The target is an RNA recognition motif (RRM) from human insulin-like growth factor 2 mRNA-binding protein 1. The site lies mostly on the domain's beta sheet and neighboring loops, where aromatic side chains sit close to a strand carrying acidic ones.

The target sequence: NKLYIGNLNESVTPADLEKVFAEHKISYSGQFLVKSGYAFVDCPDEHWAMKAIETFSGKVELQGKRLEIEHSVP

The binder is a nanobody, and this is its starting sequence: DVQLVESGGGLVHPGGSLRLSCAASGRTFSIARMGWFRQAPGKDREFVAAIRWSSDRTYYADSVQGRFTISRDNDKNSVYLQMNSLKPEDTAVYYCAAEPELGNRRDPKDYDYWGRGTQVTVSS

Here is the predicted structure of the unmutated complex.
């Protein structure tokens, strides 16, 4: 249950994403793998993956950009 | 080993519509996402729209949201860009692009395969 997180400001760090997930009480597994403008993270199960997408995608901003979250694997 | 061929460009007046097509061939099973980019004279190539190859998830640049629609037809290995309510500022060469792995969907550097482009001109 890996998530793709898009539309990130290039200055976003793993700590920034950890804070946002914690503030919205969304569980994740392991570490955020942050790249230029996007990131990946695992979820404990499908329930948390779907909850993250529903909670964040197109609704929550990080550093002035709305998060775009989807399943990494179709 | 993936080839992309655009078609459907042309001359149209403001407020008009055009439909662009992009036919993919070769190792199309390896494509994760298809996108449309455009480049006006003297400007950098900019993101227009993208669609996930394996789903119907779509994304648009703010400047075209609500006017353009990207779609795909997996049976024909093709993606389309329906462009409505065209404005002179939409004038550009439109490029079809593909990436084999998910990257920054808005960054042309993350797309490995490109078509040669099709000219769209919006003019009175």
């Amino acid at each position: 249950n890996k998530l793709y997180i898009g539309n990130l400001n290039e200055s976003v760090t793993p700590a920034d994403l950890e804070k946002v997930f914690a503030e919205h009480k969304i569980s994740y597994s392991g570490q955020f793998l942050v790249k230029s403008g996007y990131a990946f993270v695992d979820c404990p199960d499908e329930h948390w993956a779907m909850k993250a997408i529903e909670t964040f995608s197109g609704k929550v901003e990080l550093q002035g950009k709305r998060l775009e979250i989807e399943h990494s694997v179709p | 080993d993936v080839q992309l061929v655009e078609s459907g460009g042309g001359l149209v007046h403001p407020g008009g519509s055009l439909r662009l097509s992009c036919a993919a061939s070769g190792r199309t099973f390896s494509i994760a996402r298809m996108g449309w980019f455009r480049q006006a004279p003297g400007k950098d190539r900019e993101f227009v729209a993208a669609i996930r190859w394996s789903s119907d998830r779509t994304y648009y640049a703010d400047s075209v949201q609500g006017r353009f629609t990207i779609s795909r037809d997996n049976d024909k290995n093709s993606v389309y860009l329906q462009m409505n309510s065209l404005k002179p500022e939409d004038t550009a060469v439109y490029y079809c692009a593909a990436e084999p792995e998910l990257g920054n969907r808005r960054d042309p550097k993350d797309y490995d395969y490109w078509g040669r482009g099709t000219q769209v001109t919006v003019s009175s």

Residues are numbered sequentially along each chain, without an antibody numbering scheme. Nothing here is measured in an assay: all structures and effects on binding are model predictions.

At the start, the binder's CDR2 loop reaches the end of the target chain. Arg52 forms a salt bridge with target Glu70 and hydrogen bonds to the backbone of target His71 and Ser72. Ser54 rests against target Pro74, Arg57 against Glu70, and Tyr59 against Glu68 while hydrogen bonding to Glu70. In CDR3, Leu102 and Gly103 meet target Tyr4, Asn104 meets Tyr38, Arg105 pairs with both glutamates, and Arg106 pairs with Glu68. Each variant is built on, and compared with, the best design so far, called the working design.

The first variant, p.Arg52Val in CDR2, is predicted to bind far worse. Arginine reaches both the carboxylate of target Glu70 and the backbone beyond it, whereas valine is short and has no polar group to offer either. The model cannot place this variant reliably, so the loss of those bonds is a likely explanation rather than a visible one.

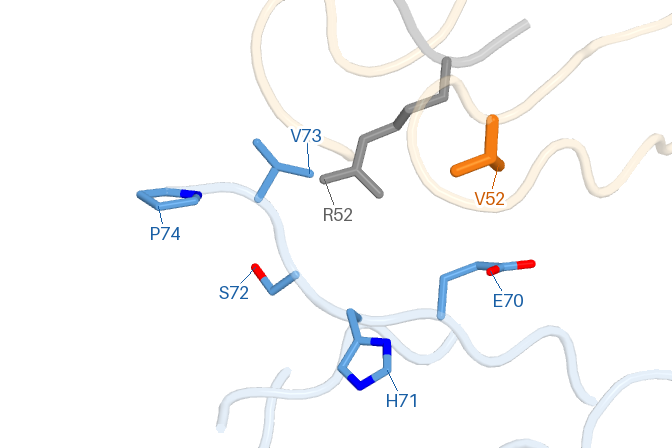
The p.Arg52Val mutation beside target Glu70 through Pro74, with the old side chain gray, the new one orange and target residues blue. Only one of the repeated predictions is pictured each time, with dashes for its possible hydrogen bonds; some don't hold up in repeat predictions, and the text doesn't count them.

With p.Arg52Thr, predicted binding is also sharply reduced. Threonine brings a hydroxyl, but it is about the size of valine and uncharged, and no dependable complex emerges. Polarity alone apparently cannot replace arginine's reach and charge.

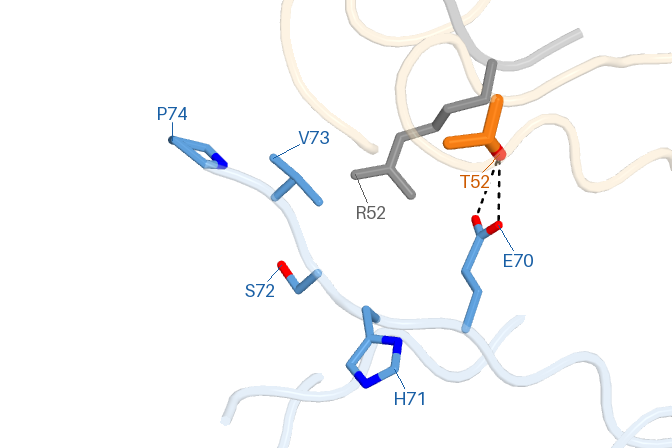
The p.Arg52Thr mutation with target Glu70, His71, Ser72, Val73 and Pro74.

Elsewhere in CDR2, p.Tyr59Arg improves the modelled interface. The tyrosine's hydrogen bond to target Glu70 goes, but arginine still lies against Glu68 and adds a salt bridge to it, plus a hydrogen bond to target Ser57. A positive charge plausibly suits this acidic patch. Other binder residues gain too: Arg57 reaches target His71 and the Val73 backbone, and Leu102 touches Ser72. This becomes the working design.

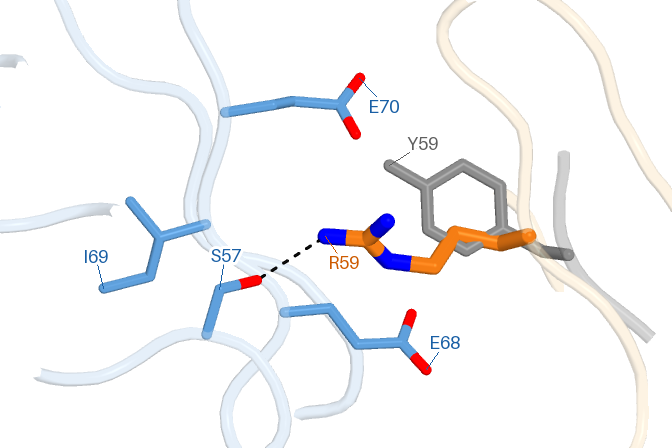
The p.Tyr59Arg mutation with target Ser57, Glu68, Ile69 and Glu70.

Combining p.Arg57Asn in CDR2 with p.Asn104Gln in CDR3 greatly reduces predicted binding. In the working design, Arg57 stretches along target Glu70 and His71 to the Val73 backbone, while Asn104 hydrogen bonds to the target Ser36 backbone and nestles against Gly37 and Tyr38. One side chain gets shorter and loses its charge, and the other gets longer. The binding mode becomes uncertain, and either mutation could be responsible.

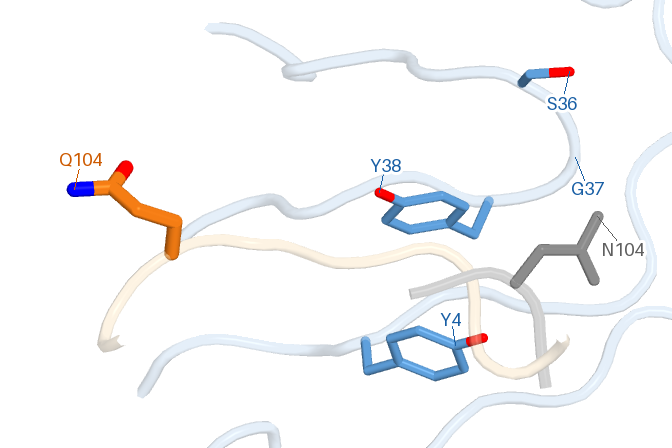
The p.Asn104Gln mutation near target Tyr4, Ser36, Gly37 and Tyr38, with the variant overlaid on the working design's pose.

The pair p.Arg52Lys and p.Asn104Arg is predicted to bind much worse. Lysine keeps the charge at 52 but lacks the broad guanidinium group that can bond to target Glu70 and the nearby backbone together. At 104, a long cation replaces a compact amide beside the target's Ser36 loop. Both are plausible liabilities, and there is no trustworthy structure to inspect.

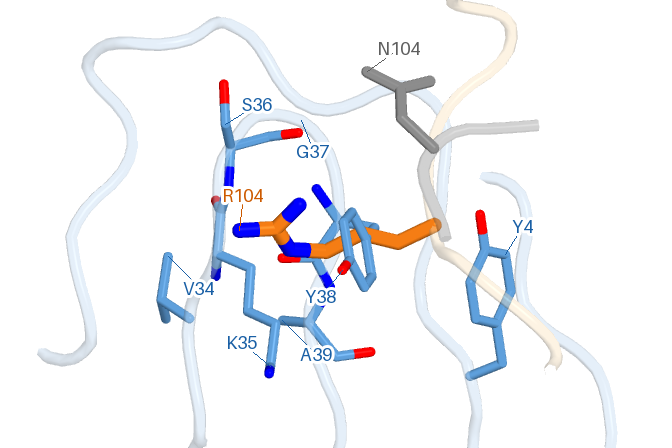
The p.Asn104Arg mutation near target Tyr4 and Val34 through Ala39, with the variant overlaid on the working design's pose.

Under p.Arg59Met, the modelled interface deteriorates badly. Methionine is long and flexible, but it cannot reproduce arginine's salt bridge to target Glu68 or its hydrogen bond to target Ser57, and the model settles on no clear arrangement. Since both tyrosine and arginine are accommodated here, the position seems to need a hydrogen bond donor at its tip.

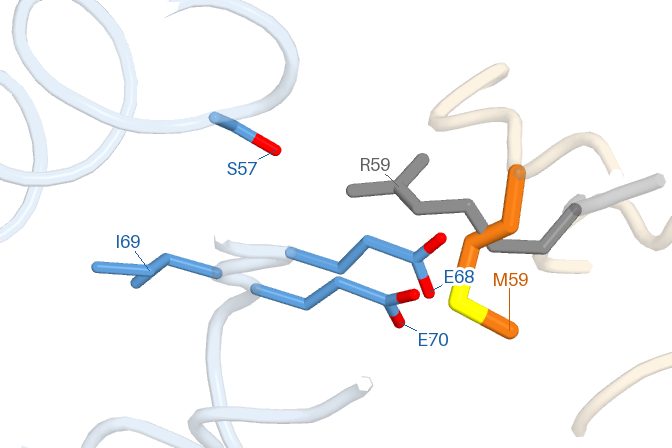
The p.Arg59Met mutation with target Ser57, Glu68, Ile69 and Glu70.

Next come p.Ser54Asn in CDR2 and p.Leu102Tyr in CDR3, and predicted binding falls steeply. Ser54 normally sits against target Pro74, and Leu102 against target Tyr4 and Ser72. Both replacements are larger and might crowd these contacts, though the predicted complex is too uncertain to show it.

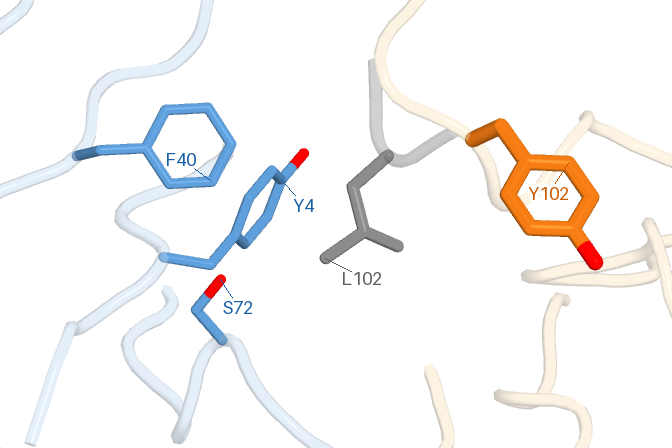
The p.Leu102Tyr mutation near target Tyr4, Phe40 and Ser72, with the variant overlaid on the working design's pose.

Making p.Arg59Tyr together with p.Arg105Tyr leaves predicted binding essentially unchanged. Position 59 trades its contacts with target Ser57 and Glu68 for a hydrogen bond to Glu70. Position 105 gives up its salt bridges to both glutamates and a backbone hydrogen bond to target Tyr4, instead lying against Glu68 and hydrogen bonding to it. Binder Arg33 gains a hydrogen bond to Tyr4, while Arg57 loses its hold on target Glu70, His71 and Val73. Neutral donors can apparently stand in for some of the charge, but the working design stays as it is.

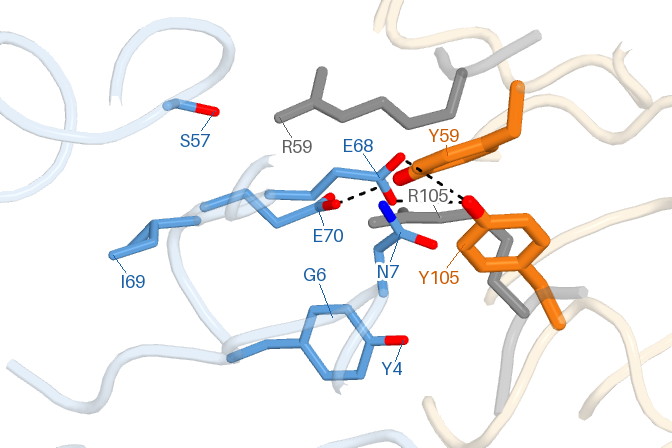
The p.Arg59Tyr and p.Arg105Tyr mutations with target Tyr4, Gly6, Asn7, Ser57 and Glu68 through Glu70.

With p.Met34Ile in CDR1 and p.Glu99Gln in CDR3, predicted binding is improved. Neither position makes steady contact with the target before or after, and the only gain is that binder Leu102 now touches target Phe40. The contacts do not really explain the result. Isoleucine may alter the packing beneath the loops, or removing a negative charge may help near an acidic site. Both mutations are carried forward.

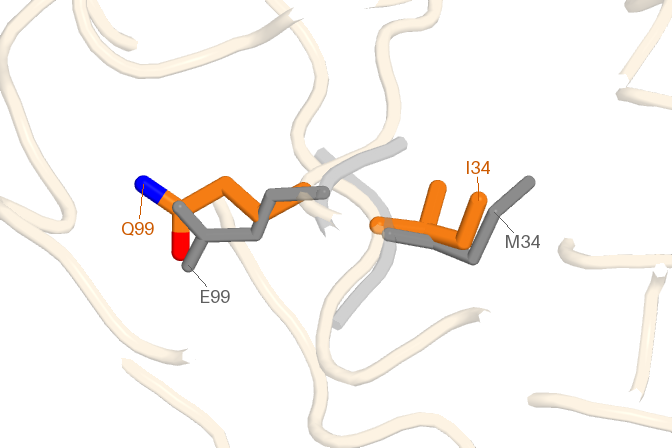
The p.Met34Ile and p.Glu99Gln mutations, with no target residue close enough to draw.

A variant carrying p.Arg52Tyr and p.Gly103Thr is predicted to bind worse. Tyr52 lies against target Glu70 and hydrogen bonds to it, but the salt bridge and the bonds to the His71 and Ser72 backbone are gone. Thr103 keeps glycine's backbone hydrogen bond to target Tyr4 and adds contact with Tyr38. Meanwhile, binder Arg33 loses a salt bridge to Glu70, Arg57 slips off the same residue, and Leu102 leaves Tyr4. A looser grip on Glu70 is a reasonable explanation, although the two mutations cannot be separated.

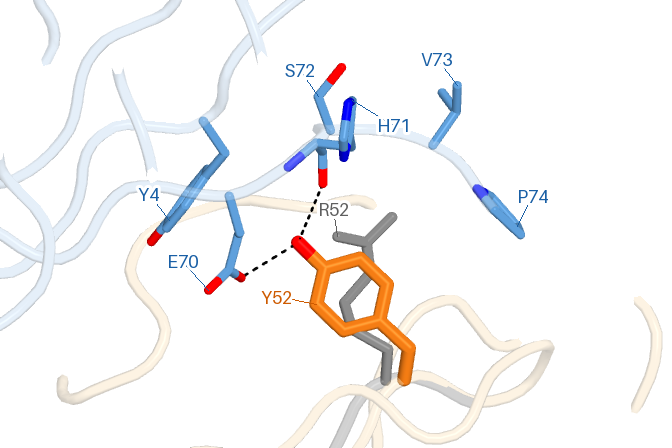
The p.Arg52Tyr mutation with target Tyr4 and Glu70 through Pro74.

On its own, p.Arg59Tyr reduces predicted binding. In the current working design, Arg59 touches target Glu68 and hydrogen bonds to target Ser57 and the Ile69 backbone. Tyrosine instead lies across Glu68 and Glu70 and bonds to the latter. Binder Arg105 gains some contact with Glu68, but Arg57 lets go of target His71 and Val73, and Leu102 of Phe40. In this setting, arginine seems to support the surrounding contacts better.

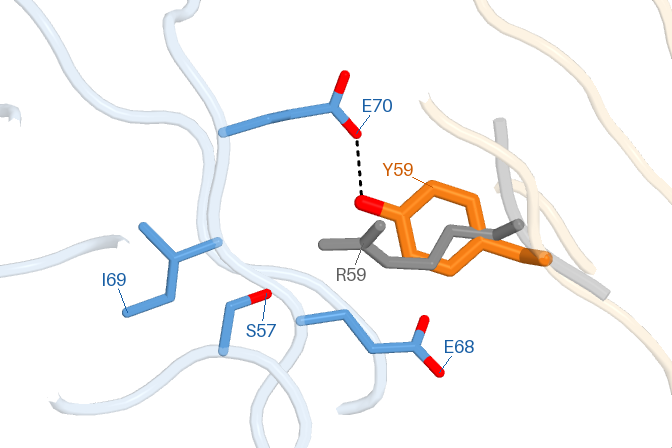
The p.Arg59Tyr mutation with target Ser57, Glu68, Ile69 and Glu70.

The CDR3 mutations p.Asn104Gln and p.Arg106Asn make the modelled interface far worse. Glutamine's extra carbon could misalign the amide that bonds to the target Ser36 backbone, and asparagine cannot maintain Arg106's salt bridge with target Glu68. The model finds no convincing placement. Each variant that replaces Asn104 has fared badly, but always with a second mutation present.

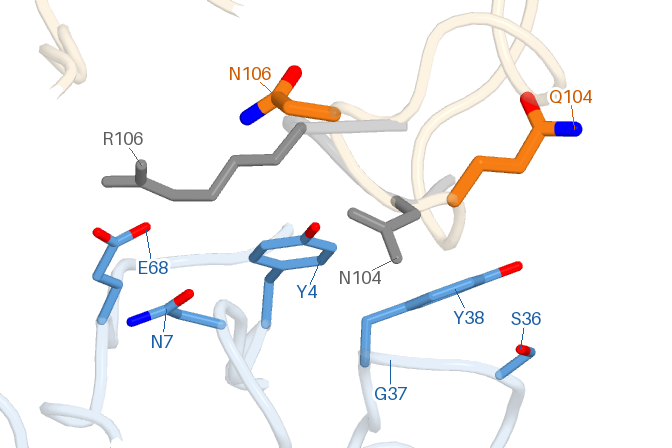
The p.Asn104Gln and p.Arg106Asn mutations near target Tyr4, Asn7, Ser36 through Tyr38 and Glu68, with the variant overlaid on the working design's pose.

Pairing p.Arg59Tyr with p.Arg105Leu improves predicted binding. Tyr59 again spans target Glu68 and Glu70 and hydrogen bonds to Glu70. Leu105 only grazes target Tyr4 and Glu68, giving up arginine's salt bridges and its backbone bond to Tyr4. Binder Arg57 trades target His71 and Val73 for a hydrogen bond to the Ile69 backbone, and Leu102 loses Phe40.

Because p.Arg59Tyr alone is unfavorable on the same background, the leucine makes the difference, at least alongside Tyr59. The contacts give no clear reason. Perhaps Arg105 is costly to bury among the other arginines already serving these glutamates. This variant becomes the working design.

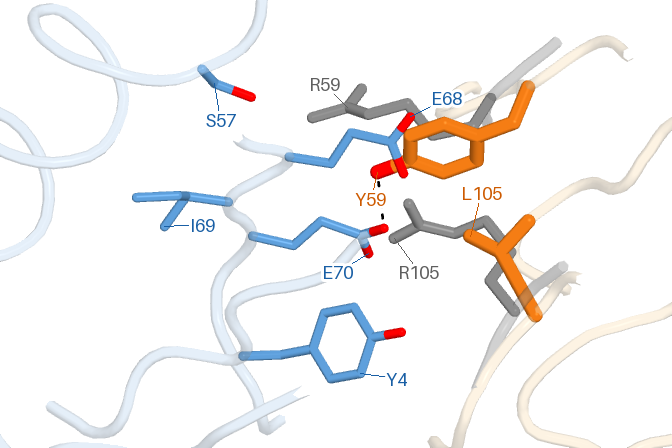
The p.Arg59Tyr and p.Arg105Leu mutations with target Tyr4, Ser57, Glu68, Ile69 and Glu70.

When p.Leu102Tyr is joined by p.Gly103Leu, predicted binding is greatly reduced. Tyr102 keeps contact with target Ser72 but leaves Tyr4 for Val73. Leu103 merely brushes target Tyr4 and Tyr38, without glycine's backbone hydrogen bond. Binder Leu105 takes up contact and a backbone bond with Tyr4, and Arg52 leans onto Glu70, but Arg52 loses the Ser72 backbone and Ser54 loses Pro74. The added bulk in CDR3 appears to disturb CDR2 as well.

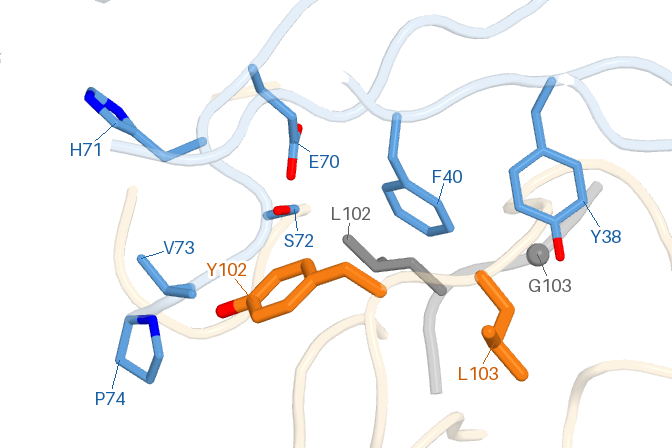
The p.Leu102Tyr and p.Gly103Leu mutations with target Tyr38, Phe40 and Glu70 through Pro74.

The modelled interface deteriorates sharply with p.Ser54Thr and p.Arg106Gly. Neither new residue holds on to the target, so the contact with Pro74 and the salt bridge to Glu68 both disappear. Binder Arg57 also loses the target Ile69 backbone, and Tyr59 comes away from Glu68. Removing the charged partner of Glu68 is an appealing explanation, but threonine's extra methyl group may contribute.

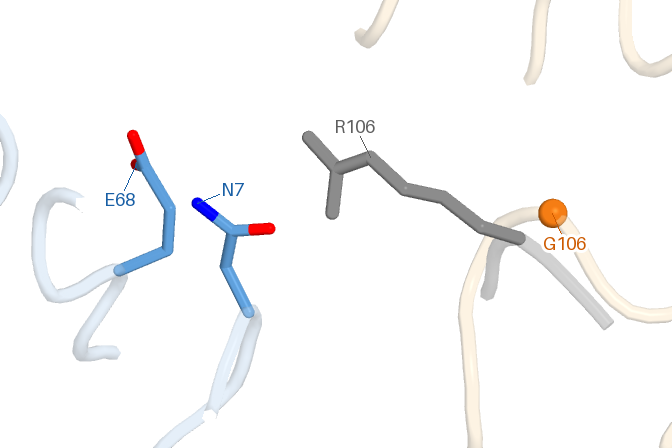
The p.Arg106Gly mutation with target Asn7 and Glu68.

In CDR1, p.Phe29Asp leaves predicted binding about the same. Neither the aromatic ring nor the acid makes lasting contact with the target, which fits the lack of effect. The mutation is not kept.

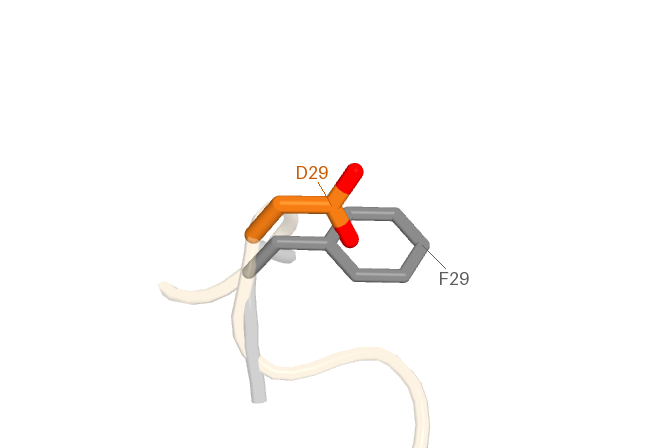
The p.Phe29Asp mutation, with no target residue close enough to draw.

Taken alone, p.Gly103Leu is predicted to bind worse. The backbone hydrogen bond to target Tyr4 survives, leucine adds contact with Tyr38, and binder Arg33 now touches Tyr4. These extra contacts do not account for a loss, so the loop may depend on glycine's small size or backbone freedom. The drop is smaller than when p.Leu102Tyr accompanies it, suggesting that Tyr102 adds a cost of its own.

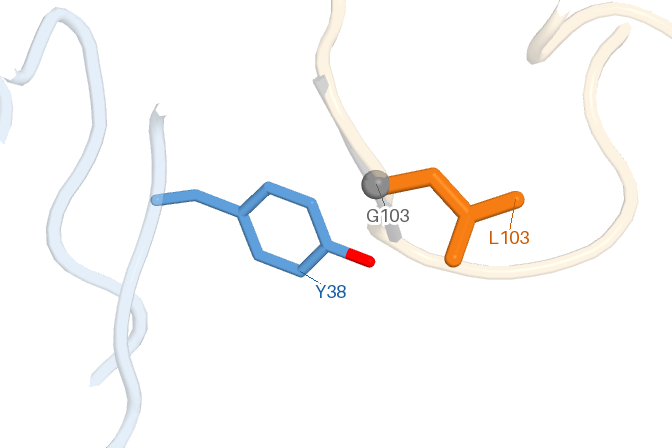
The p.Gly103Leu mutation beside target Tyr38.

With p.Arg106Leu and p.Asp110Met in CDR3, predicted binding is severely reduced. Leucine cannot form Arg106's salt bridge to target Glu68. Asp110 has only marginal contact with target Tyr38, though it might help shape the loop. No reliable complex is obtained, and while blame cannot be assigned, this is another poor result for a variant lacking Arg106.

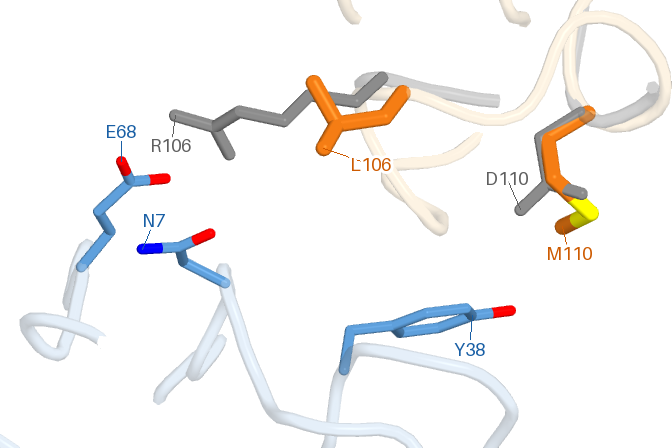
The p.Arg106Leu and p.Asp110Met mutations near target Asn7, Tyr38 and Glu68, with the variant overlaid on the working design's pose.

The combination of p.Tyr59Trp and p.Leu102Ile is predicted to bind far worse. Tryptophan is bulkier than tyrosine and lacks the hydroxyl that can bond to target Glu70. Isoleucine branches closer to the backbone than leucine and may fit differently against target Tyr4 and Ser72. The model cannot position the variant with confidence, so either explanation remains possible.

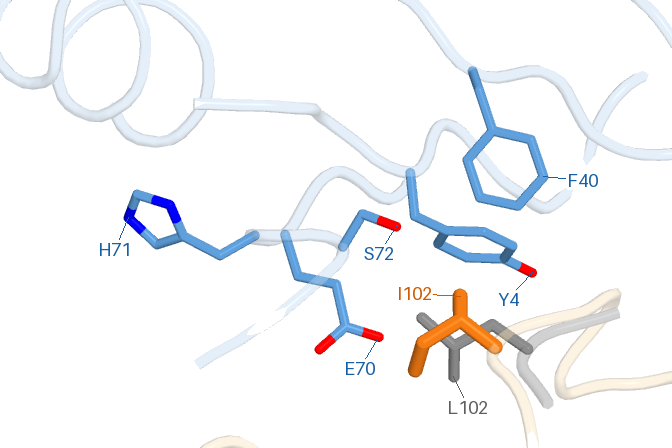
The p.Leu102Ile mutation with target Tyr4, Phe40, Glu70, His71 and Ser72.

The best design overall is therefore the one that emerged from pairing p.Arg59Tyr with p.Arg105Leu. It differs from the start by p.Met34Ile, p.Glu99Gln and p.Arg105Leu, with position 59 back at its original tyrosine. It is predicted to bind far better than the starting nanobody, and its interface is modelled with confidence.

Its sequence: DVQLVESGGGLVHPGGSLRLSCAASGRTFSIARIGWFRQAPGKDREFVAAIRWSSDRTYYADSVQGRFTISRDNDKNSVYLQMNSLKPEDTAVYYCAAQPELGNLRDPKDYDYWGRGTQVTVSS

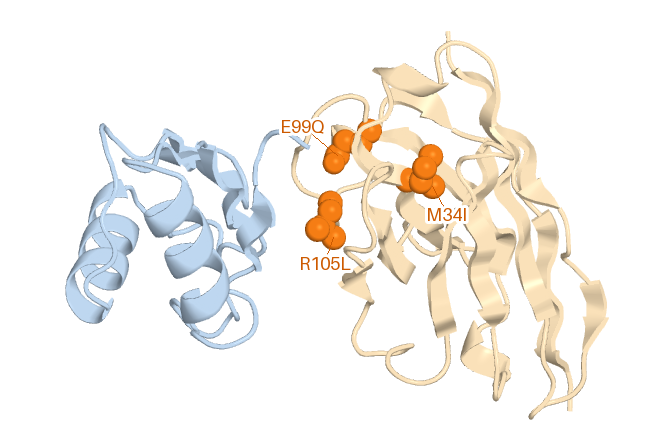
The whole final complex, with the target pale blue, the binder pale orange and side chains that differ from the start as orange spheres.

For this target, the predictions favor well-placed positive charges and hydrogen bond donors along the strand carrying Glu68 and Glu70. Binder Arg52 has the clearest support, pairing with Glu70 while bonding to the His71 and Ser72 backbone. Arg33 also pairs with Glu70, Arg57 lies against it and bonds to the Ile69 backbone, and Arg106 pairs with Glu68. Position 59 suits a long donor, either arginine or tyrosine depending on its neighbors. More charge is not always preferred: alongside Tyr59, leucine does better than arginine at 105. The Ile34 and Gln99 pair also helps without steadily touching the target.

Around the rest of the site, the predictions favor modest side chains: binder Leu102 against target Tyr4 and Ser72, Gly103 bonding to Tyr4 through its backbone, Asn104 by Ser36 and Tyr38, and Ser54 against Pro74. They disfavor short, uncharged residues at 52, methionine at 59 and added bulk at 102 and 103. Replacing Ser54, Arg57, Asn104 or Arg106 also looks risky, although that evidence comes only from paired mutations.